# Fitting a minibinder to DNA polymerase III subunit chi

The target was the chi subunit of DNA polymerase III, part of the bacterial replication machinery, from a Legionellales bacterium.

Target sequence: MLQVVATVTFIISAEDCSLNRLDLLGSLLQRFHAQQQACFCLATDVDYAVFLDDYLWSERFGFLPHSCSAFQPTVCQTYISSSLSDAASCPHIFNCTGQALSTESLDQDQQIIEWVSQHTDEKKQMRHLFKQYQSQSITPQIARM

Its site combined a helix bearing Asp53, Asp54 and Trp57 with a loop region running from Ser58 to Gln77, and with His33 nearby. The binder was a helical minibinder of 94 residues.

Starting binder sequence: SEDEEQHAFAEKLKKMSPEELAEEMKKLKEEVKNGENSFKSAFRDLRRLIYLLDAAFAKGKEKDAEKRAELYNSPKDPKKRLELIVEILEEVAQ

Modelled complex:
Amino acid sequence: MLQVVATVTFIISAEDCSLNRLDLLGSLLQRFHAQQQACFCLATDVDYAVFLDDYLWSERFGFLPHSCSAFQPTVCQTYISSSLSDAASCPHIFNCTGQALSTESLDQDQQIIEWVSQHTDEKKQMRHLFKQYQSQSITPQIARM
Amino acid sequence: SEDEEQHAFAEKLKKMSPEELAEEMKKLKEEVKNGENSFKSAFRDLRRLIYLLDAAFAKGKEKDAEKRAELYNSPKDPKKRLELIVEILEEVAQ
């Protein structure tokens, strides 16, 4: 049986990018929104989902309509939840949990997105995450900004 | 804080009947029409609109994916964004 699985992509910020991980997330989500691409953000739990919702309601990310499942089912193509099943068939899954995700429940046209700031502690955490995927026999793709 | 006010609004919406949601939609439309034309005002109204639309969707009142797509493609000009928000609210309130 040939198996076709979702991809894992690490987006590497430019070396002169000063954005921390959360600000980089907001910037990337705004970019995907401008390209009319649906994005799902997976939070560890309901409280963190609410925190992300509040954080992304900031003028610095421009016009970024988004929903959070902690309040109600989502209307927006940019949405946040603490349950991976809420991603349904969304093509871009931003992993806000800090742990490698399983691809077993995802389709070939879905992509797990990890993103890497240039802040030293955050880069170290993301290198650990990359190794976690490798231990699952997943070779993540690299995309440089 | 603004976040606390928005959370209280979202929680209030969870408890509303469909008729009460329709009234909240009308109130938001009037606030949008009468509000100042600035990015800050439009941004705050967008947040309330999203919470209101999510609540209406949960109660079966809003199913129109095309209107969600229009929201995603909103123009950058604050006044035009507010006009789109009002139009969406009118359709949801029906």

All structures and outcomes here were computed, and none has been tested experimentally. Each variant was built on the best design so far and compared with it.

## L46T, Y72N and S74E

The variant with L46T, Y72N and S74E ranked far worse and gave no reliable pose. Binder Leu46 had rested on target Trp57 and Phe63, binder Ser74 on target Phe63, and binder Tyr72 on target His33, Cys76 and Gln77. Polar replacements may have suited these largely nonpolar contacts poorly.

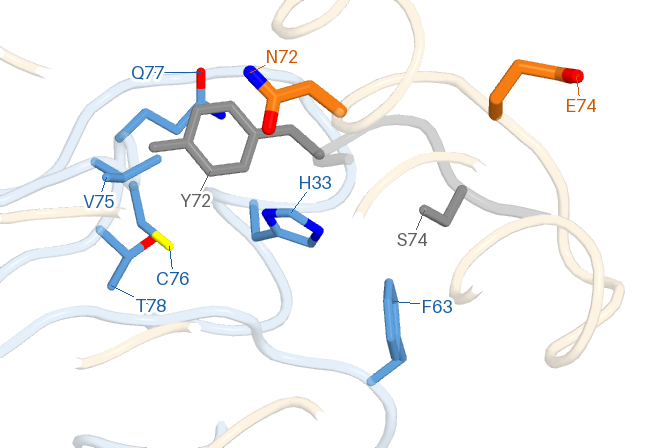
Y72N and S74E laid onto the earlier pose near target His33, Phe63 and Cys76, with old side chains gray, new ones orange and target residues blue. Only one of the repeated predictions is pictured each time, with dashes for its possible hydrogen bonds; the discussion ignores those that don't recur across predictions.

## F57K and A65F

Together, F57K and A65F were predicted to be very damaging, leaving the binder's placement uncertain. Binder Phe57 had only grazed target Thr74 and Val75, and binder Ala65 had no lasting contact, so the interface offered little explanation.

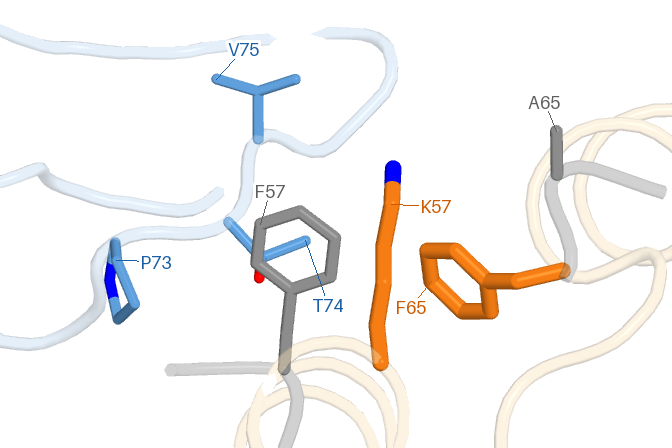
F57K and A65F, with target Pro73, Thr74 and Val75.

## L53V, Y72Q and R81D

Combining L53V, Y72Q and R81D gave a variant that ranked far worse, with no dependable pose. Besides replacing binder Tyr72, it shortened binder Leu53, which had touched target Val75, and put a carboxylate where binder Arg81 had lain against target Phe63. Any of these could have weakened the packing.

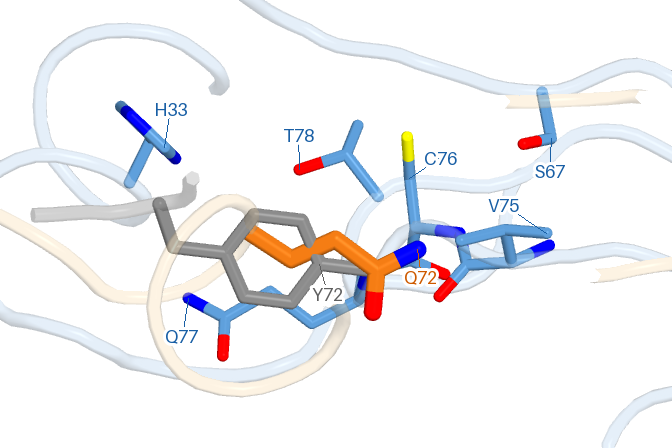
Y72Q laid onto the earlier pose near target His33, Cys76 and Gln77.

## F43Q, L46N and R47K

With F43Q, L46N and R47K, the binder was predicted to bind much worse and could not be placed convincingly. All three original residues, on binder helix 3, had packed against target Trp57, and binder Arg47 had also formed a salt bridge with target Asp54. The amides probably covered the indole ring poorly.

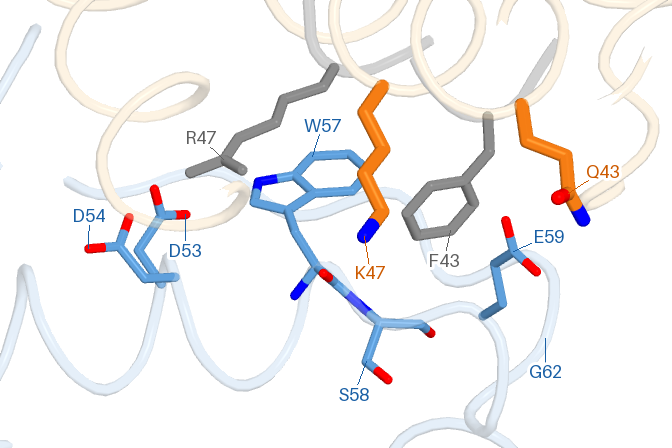
F43Q and R47K laid onto the earlier pose near target Asp54 and Trp57.

## F43K, A65F and R68L

The variant carrying F43K, A65F and R68L ranked better and became the best design so far. Binder Phe43 had leaned on target Trp57 and Ser58. In a shifted pose, binder Lys43 kept the tryptophan contact and hydrogen-bonded to the target backbone at Trp57, Ser58, Phe61 and Gly62. Lysine can lay its carbon chain on a ring while its amine reaches carbonyl oxygens, a plausible but unisolated source of the gain. Binder Leu68 gave up the arginine's contact with target Val75, and binder Phe65 made no steady contact.

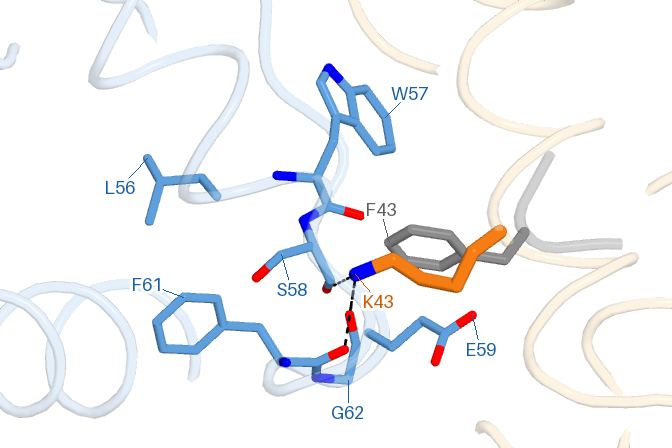
F43K, with target Trp57, Ser58, Phe61 and Gly62.

## K43L, P78V and R81L

The edits K43L, P78V and R81L were predicted to be very harmful, and no trustworthy pose emerged. Leucine could not reproduce binder Lys43's hydrogen bonds, which may have mattered. However, binder Pro78, a loop residue off the interface, and binder Arg81, beside target Phe63, changed too.

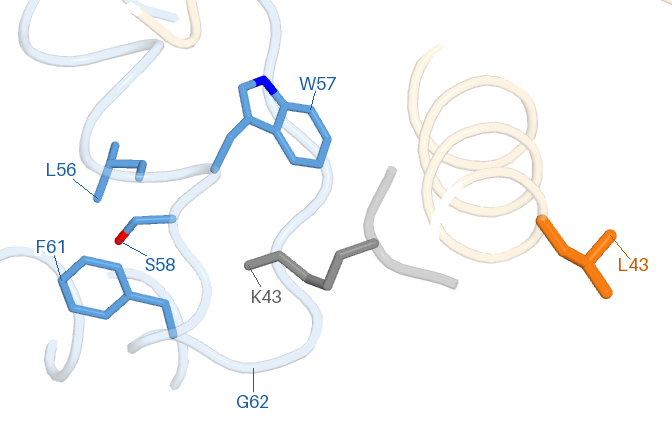
K43L laid onto the earlier pose near target Trp57, Phe61 and Gly62.

## R47F and N73E

Pairing R47F with N73E produced a variant that ranked far worse and lacked a credible pose. Binder Asn73 had only brushed target His33, whereas binder Arg47 had paired with target Asp54. Removing a positive charge and adding a negative one likely suited this acidic site badly.

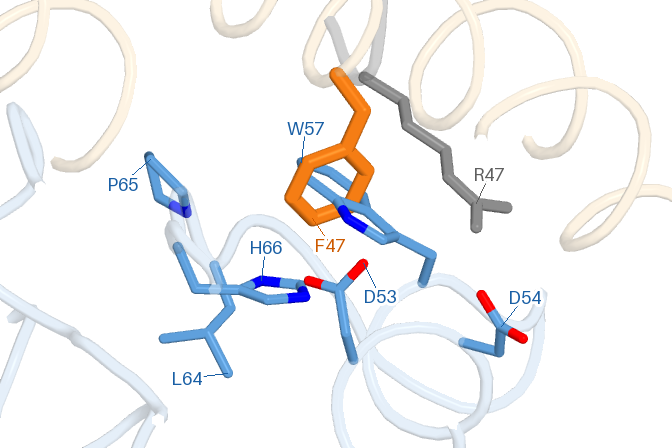
R47F laid onto the earlier pose near target Asp53, Asp54 and Trp57.

## F57K and E62N

The variant with F57K and E62N was predicted to bind better, and both edits were kept. Binder Phe57 had packed on target Val75. Binder Lys57 preserved that contact, reached target Pro73 and hydrogen-bonded to the backbone of target Thr74. Binder position 62 made no stable contact before or after. Since F57K had also appeared in a much poorer variant, its value evidently depended on the surrounding sequence or pose.

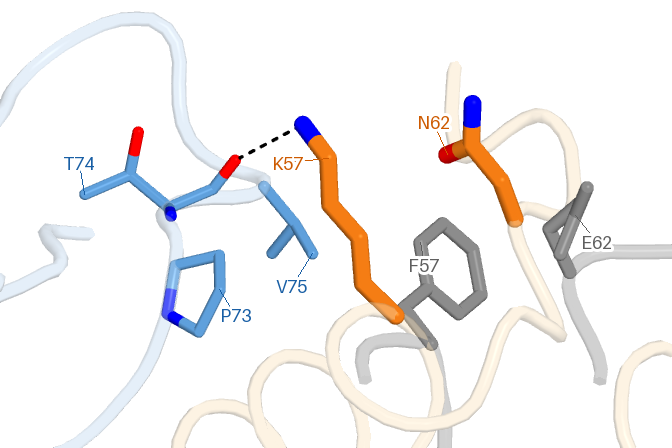
F57K and E62N, with target Pro73, Thr74 and Val75.

## H7N and E66R

Introducing H7N and E66R was predicted to be very damaging and left the pose unresolved. Binder His7, on helix 1, had hydrogen-bonded to target Asp54 and touched target Phe71, roles a smaller asparagine may not have filled. Binder Glu66 had lain off the interface.

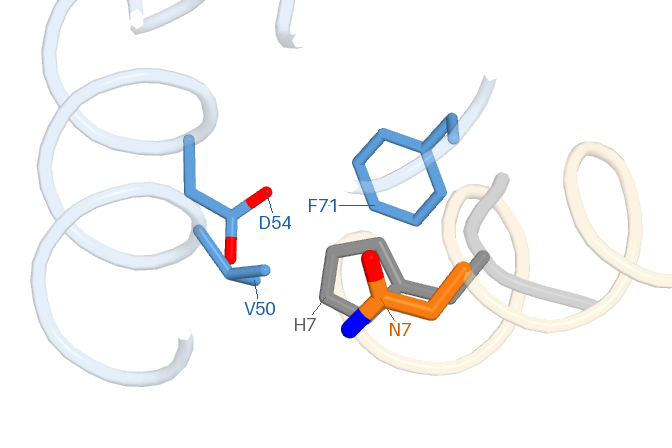
H7N laid onto the earlier pose near target Val50, Asp54 and Phe71.

## K29A and I88T

The K29A and I88T variant ranked far worse. Neither binder position held a steady target contact before or after. Elsewhere, binder Lys40 lost its salt bridge to target Glu59, while binder Asn73 gained hydrogen bonds. An indirect effect on the binder's fold was possible, but the contacts did not settle it.

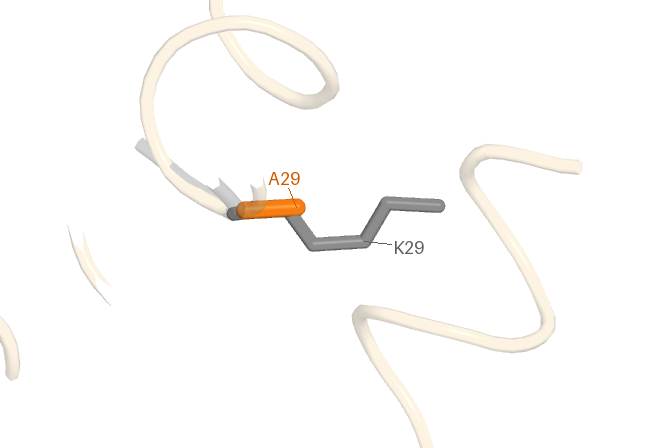
K29A, with no target residue close enough to be drawn.

## L46V, A55I and F65L

Made together, L46V, A55I and F65L were predicted to be very harmful. Binder Leu46 had spanned target Trp57, Phe63 and Pro65, but valine reached only Phe63, suggesting it was too short. Binder Ile55 lost the alanine's contact with target Gln72, and binder position 65 stayed clear of the target. The pose shifted, and binder helix 1 lost contacts around target Phe71.

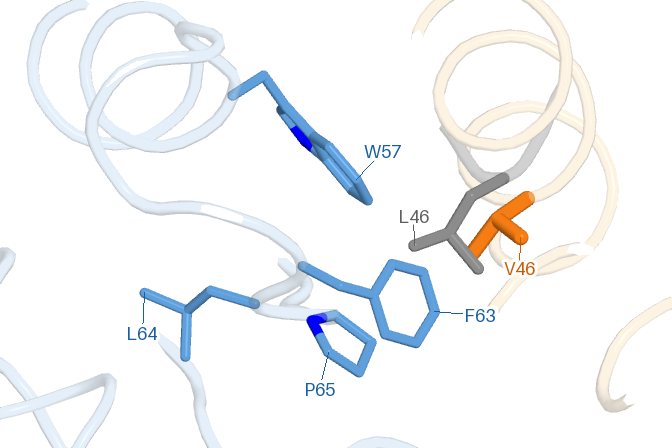
L46V, with target Trp57, Phe63 and Pro65.

## E11K, Y72V and R81L

With E11K, Y72V and R81L, the binder ranked better, and all three were carried forward. Binder Lys11 lost the glutamate's faint contact with target Phe71. Binder Val72 only skimmed target His33 and Pro65, where tyrosine had packed, and binder Leu81 retained the contact with target Phe63. Meanwhile, binder Arg47 gained a salt bridge to target Asp53, and binder Asn73 bonded to the backbone of target Val75. The smaller valine may have let its neighbours settle closer, although no edit was tested alone.

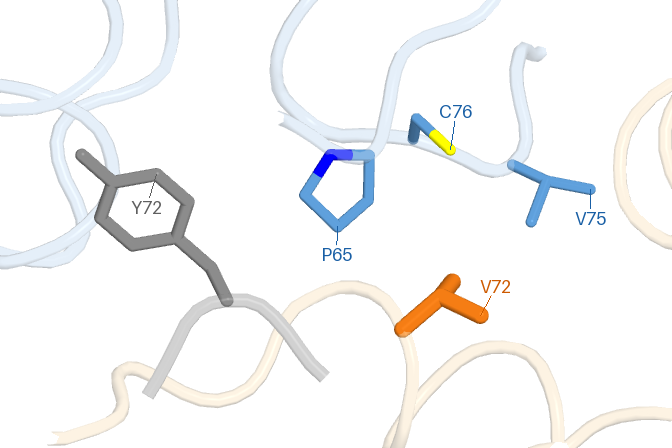
Y72V, with the old binder laid onto the new pose near target Pro65, Val75 and Cys76.

## V72Y and I88T

The combination of V72Y and I88T ranked worse. The restored binder Tyr72 packed on target Val75 and Cys76 and hydrogen-bonded to the Val75 backbone, but binder Arg47 lost its bridge to target Asp53. Binder Thr88 made no steady contact, yet I88T had accompanied an earlier decline, so tyrosine could not take all the blame.

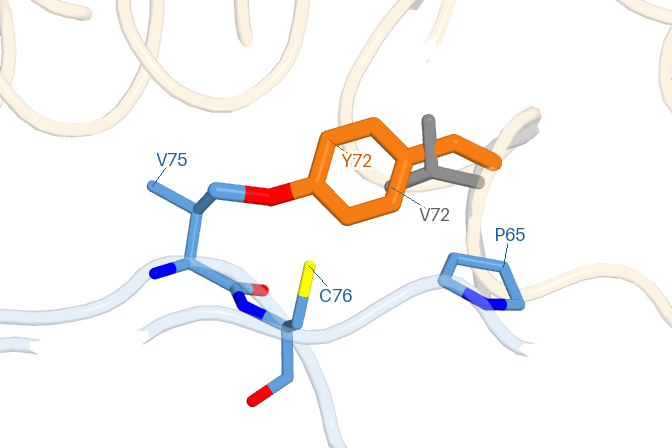
V72Y, with target Pro65, Val75 and Cys76.

## K14F, L46W and R47M

The variant bearing K14F, L46W and R47M was predicted to bind much worse. Binder Phe14 touched target Phe71 as lysine had, and binder Trp46 added contact with target Pro65 and a backbone hydrogen bond to target Phe63. Binder Met47 still lay on target Trp57 but could not pair with target Asp53 or Asp54, and binder Lys43 lost some backbone bonds. Extra packing apparently did not offset these polar losses.

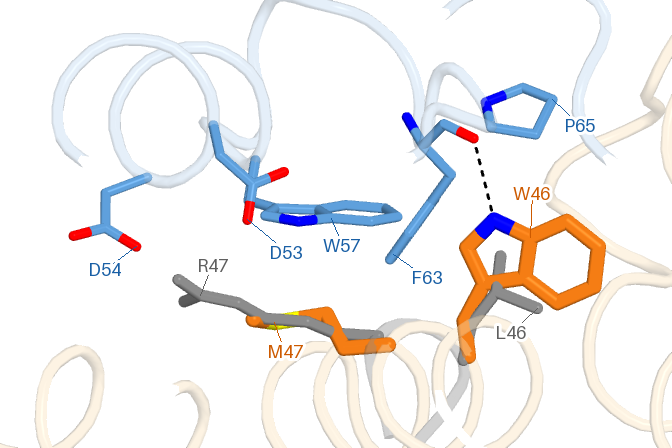
L46W and R47M, with target Asp53, Asp54, Trp57 and Phe63.

## R47F and I85V

R47F with I85V ranked far worse. Binder Phe47 kept the packing on target Trp57 but lost the salt bridges, and binder His7 and Lys43 also lost hydrogen bonds. Binder position 85 stayed off the interface, making the missing arginine the likelier cause.

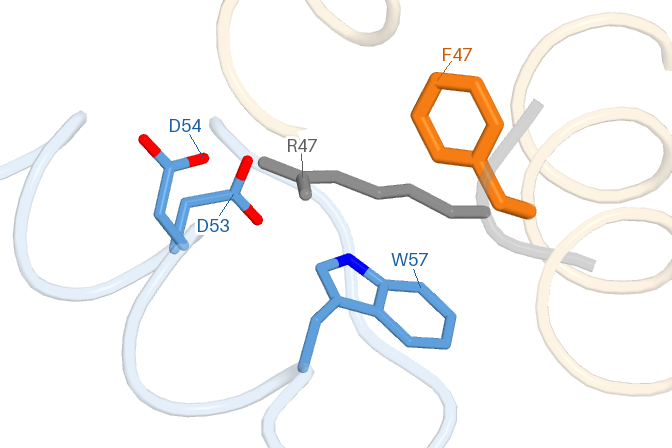
R47F, with target Asp53, Asp54 and Trp57.

## K40Q and R47N

The pair K40Q and R47N was predicted to be very damaging. Binder Gln40 lost the lysine's salt bridge to target Glu59, and binder Asn47 touched target Trp57 without bridging to the aspartates. Neutral polar groups seemed poor substitutes for positive charge here.

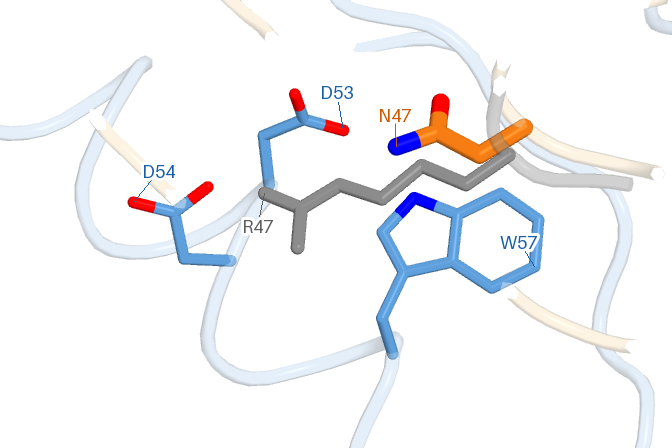
R47N, with target Asp53, Asp54 and Trp57.

## L46F and K57R

L46F and K57R were predicted to be tolerated, ranking about the same, and were not adopted. Binder Phe46 kept the leucine's contacts and reached target Pro65, which binder Ile50 in turn released. Binder Arg57 hydrogen-bonded to the target backbone at Pro73 and Thr74 but no longer packed on Thr74 or Val75. Gains and losses may have balanced.

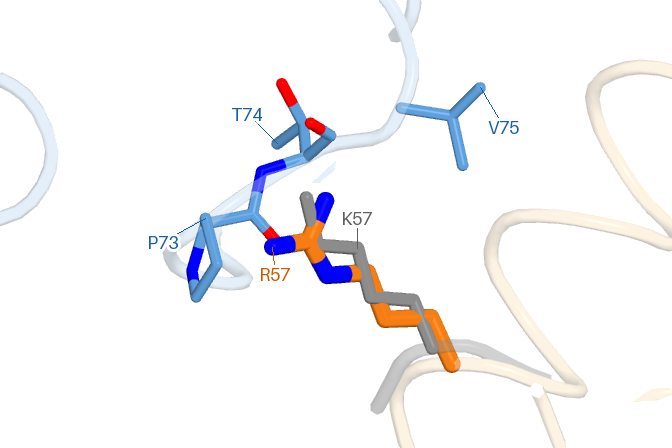
K57R, with target Pro73, Thr74 and Val75.

## The final design and the target's preferences

The best design overall carried E11K, F43K, F57K, E62N, A65F, R68L, Y72V and R81L. It ranked far better than the start, with a confidently predicted interface.

Final binder sequence: SEDEEQHAFAKKLKKMSPEELAEEMKKLKEEVKNGENSFKSAKRDLRRLIYLLDAAKAKGKNKDFEKLAELVNSPKDPKKLLELIVEILEEVAQ

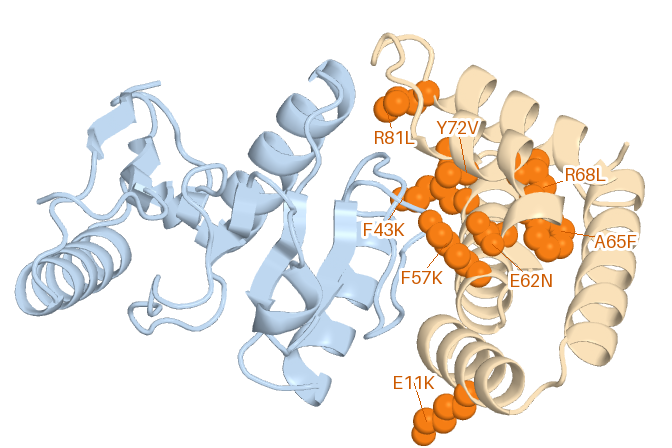
The final complex, with the target pale blue, the binder pale orange and side chains that differ from the start as orange spheres.

The predictions favored an interface centred on binder helix 3, with positive side chains surrounding a hydrophobic patch. Binder Arg47 paired with target Asp53 and Asp54 while packing on Trp57, and every variant replacing it ranked far worse, though always alongside other edits. Binder Lys40 met target Glu59, binder Lys43 bonded to the target backbone between Trp57 and Gly62, and lysine or arginine at binder position 57 reached the backbone of target Thr74.

Target Trp57, Phe63 and Pro65 were best covered by leucine or phenylalanine at binder position 46, supported by binder Ile50 and Leu81. At the margins, binder His7 and Asn73 supplied hydrogen bonds, and a small valine sufficed at binder position 72.

The predictions disfavored removing the positive charges at binder positions 40, 43 and 47, and shortening position 46 or making it polar. They also argued for caution away from the interface, since both variants with threonine in place of binder Ile88 ranked lower.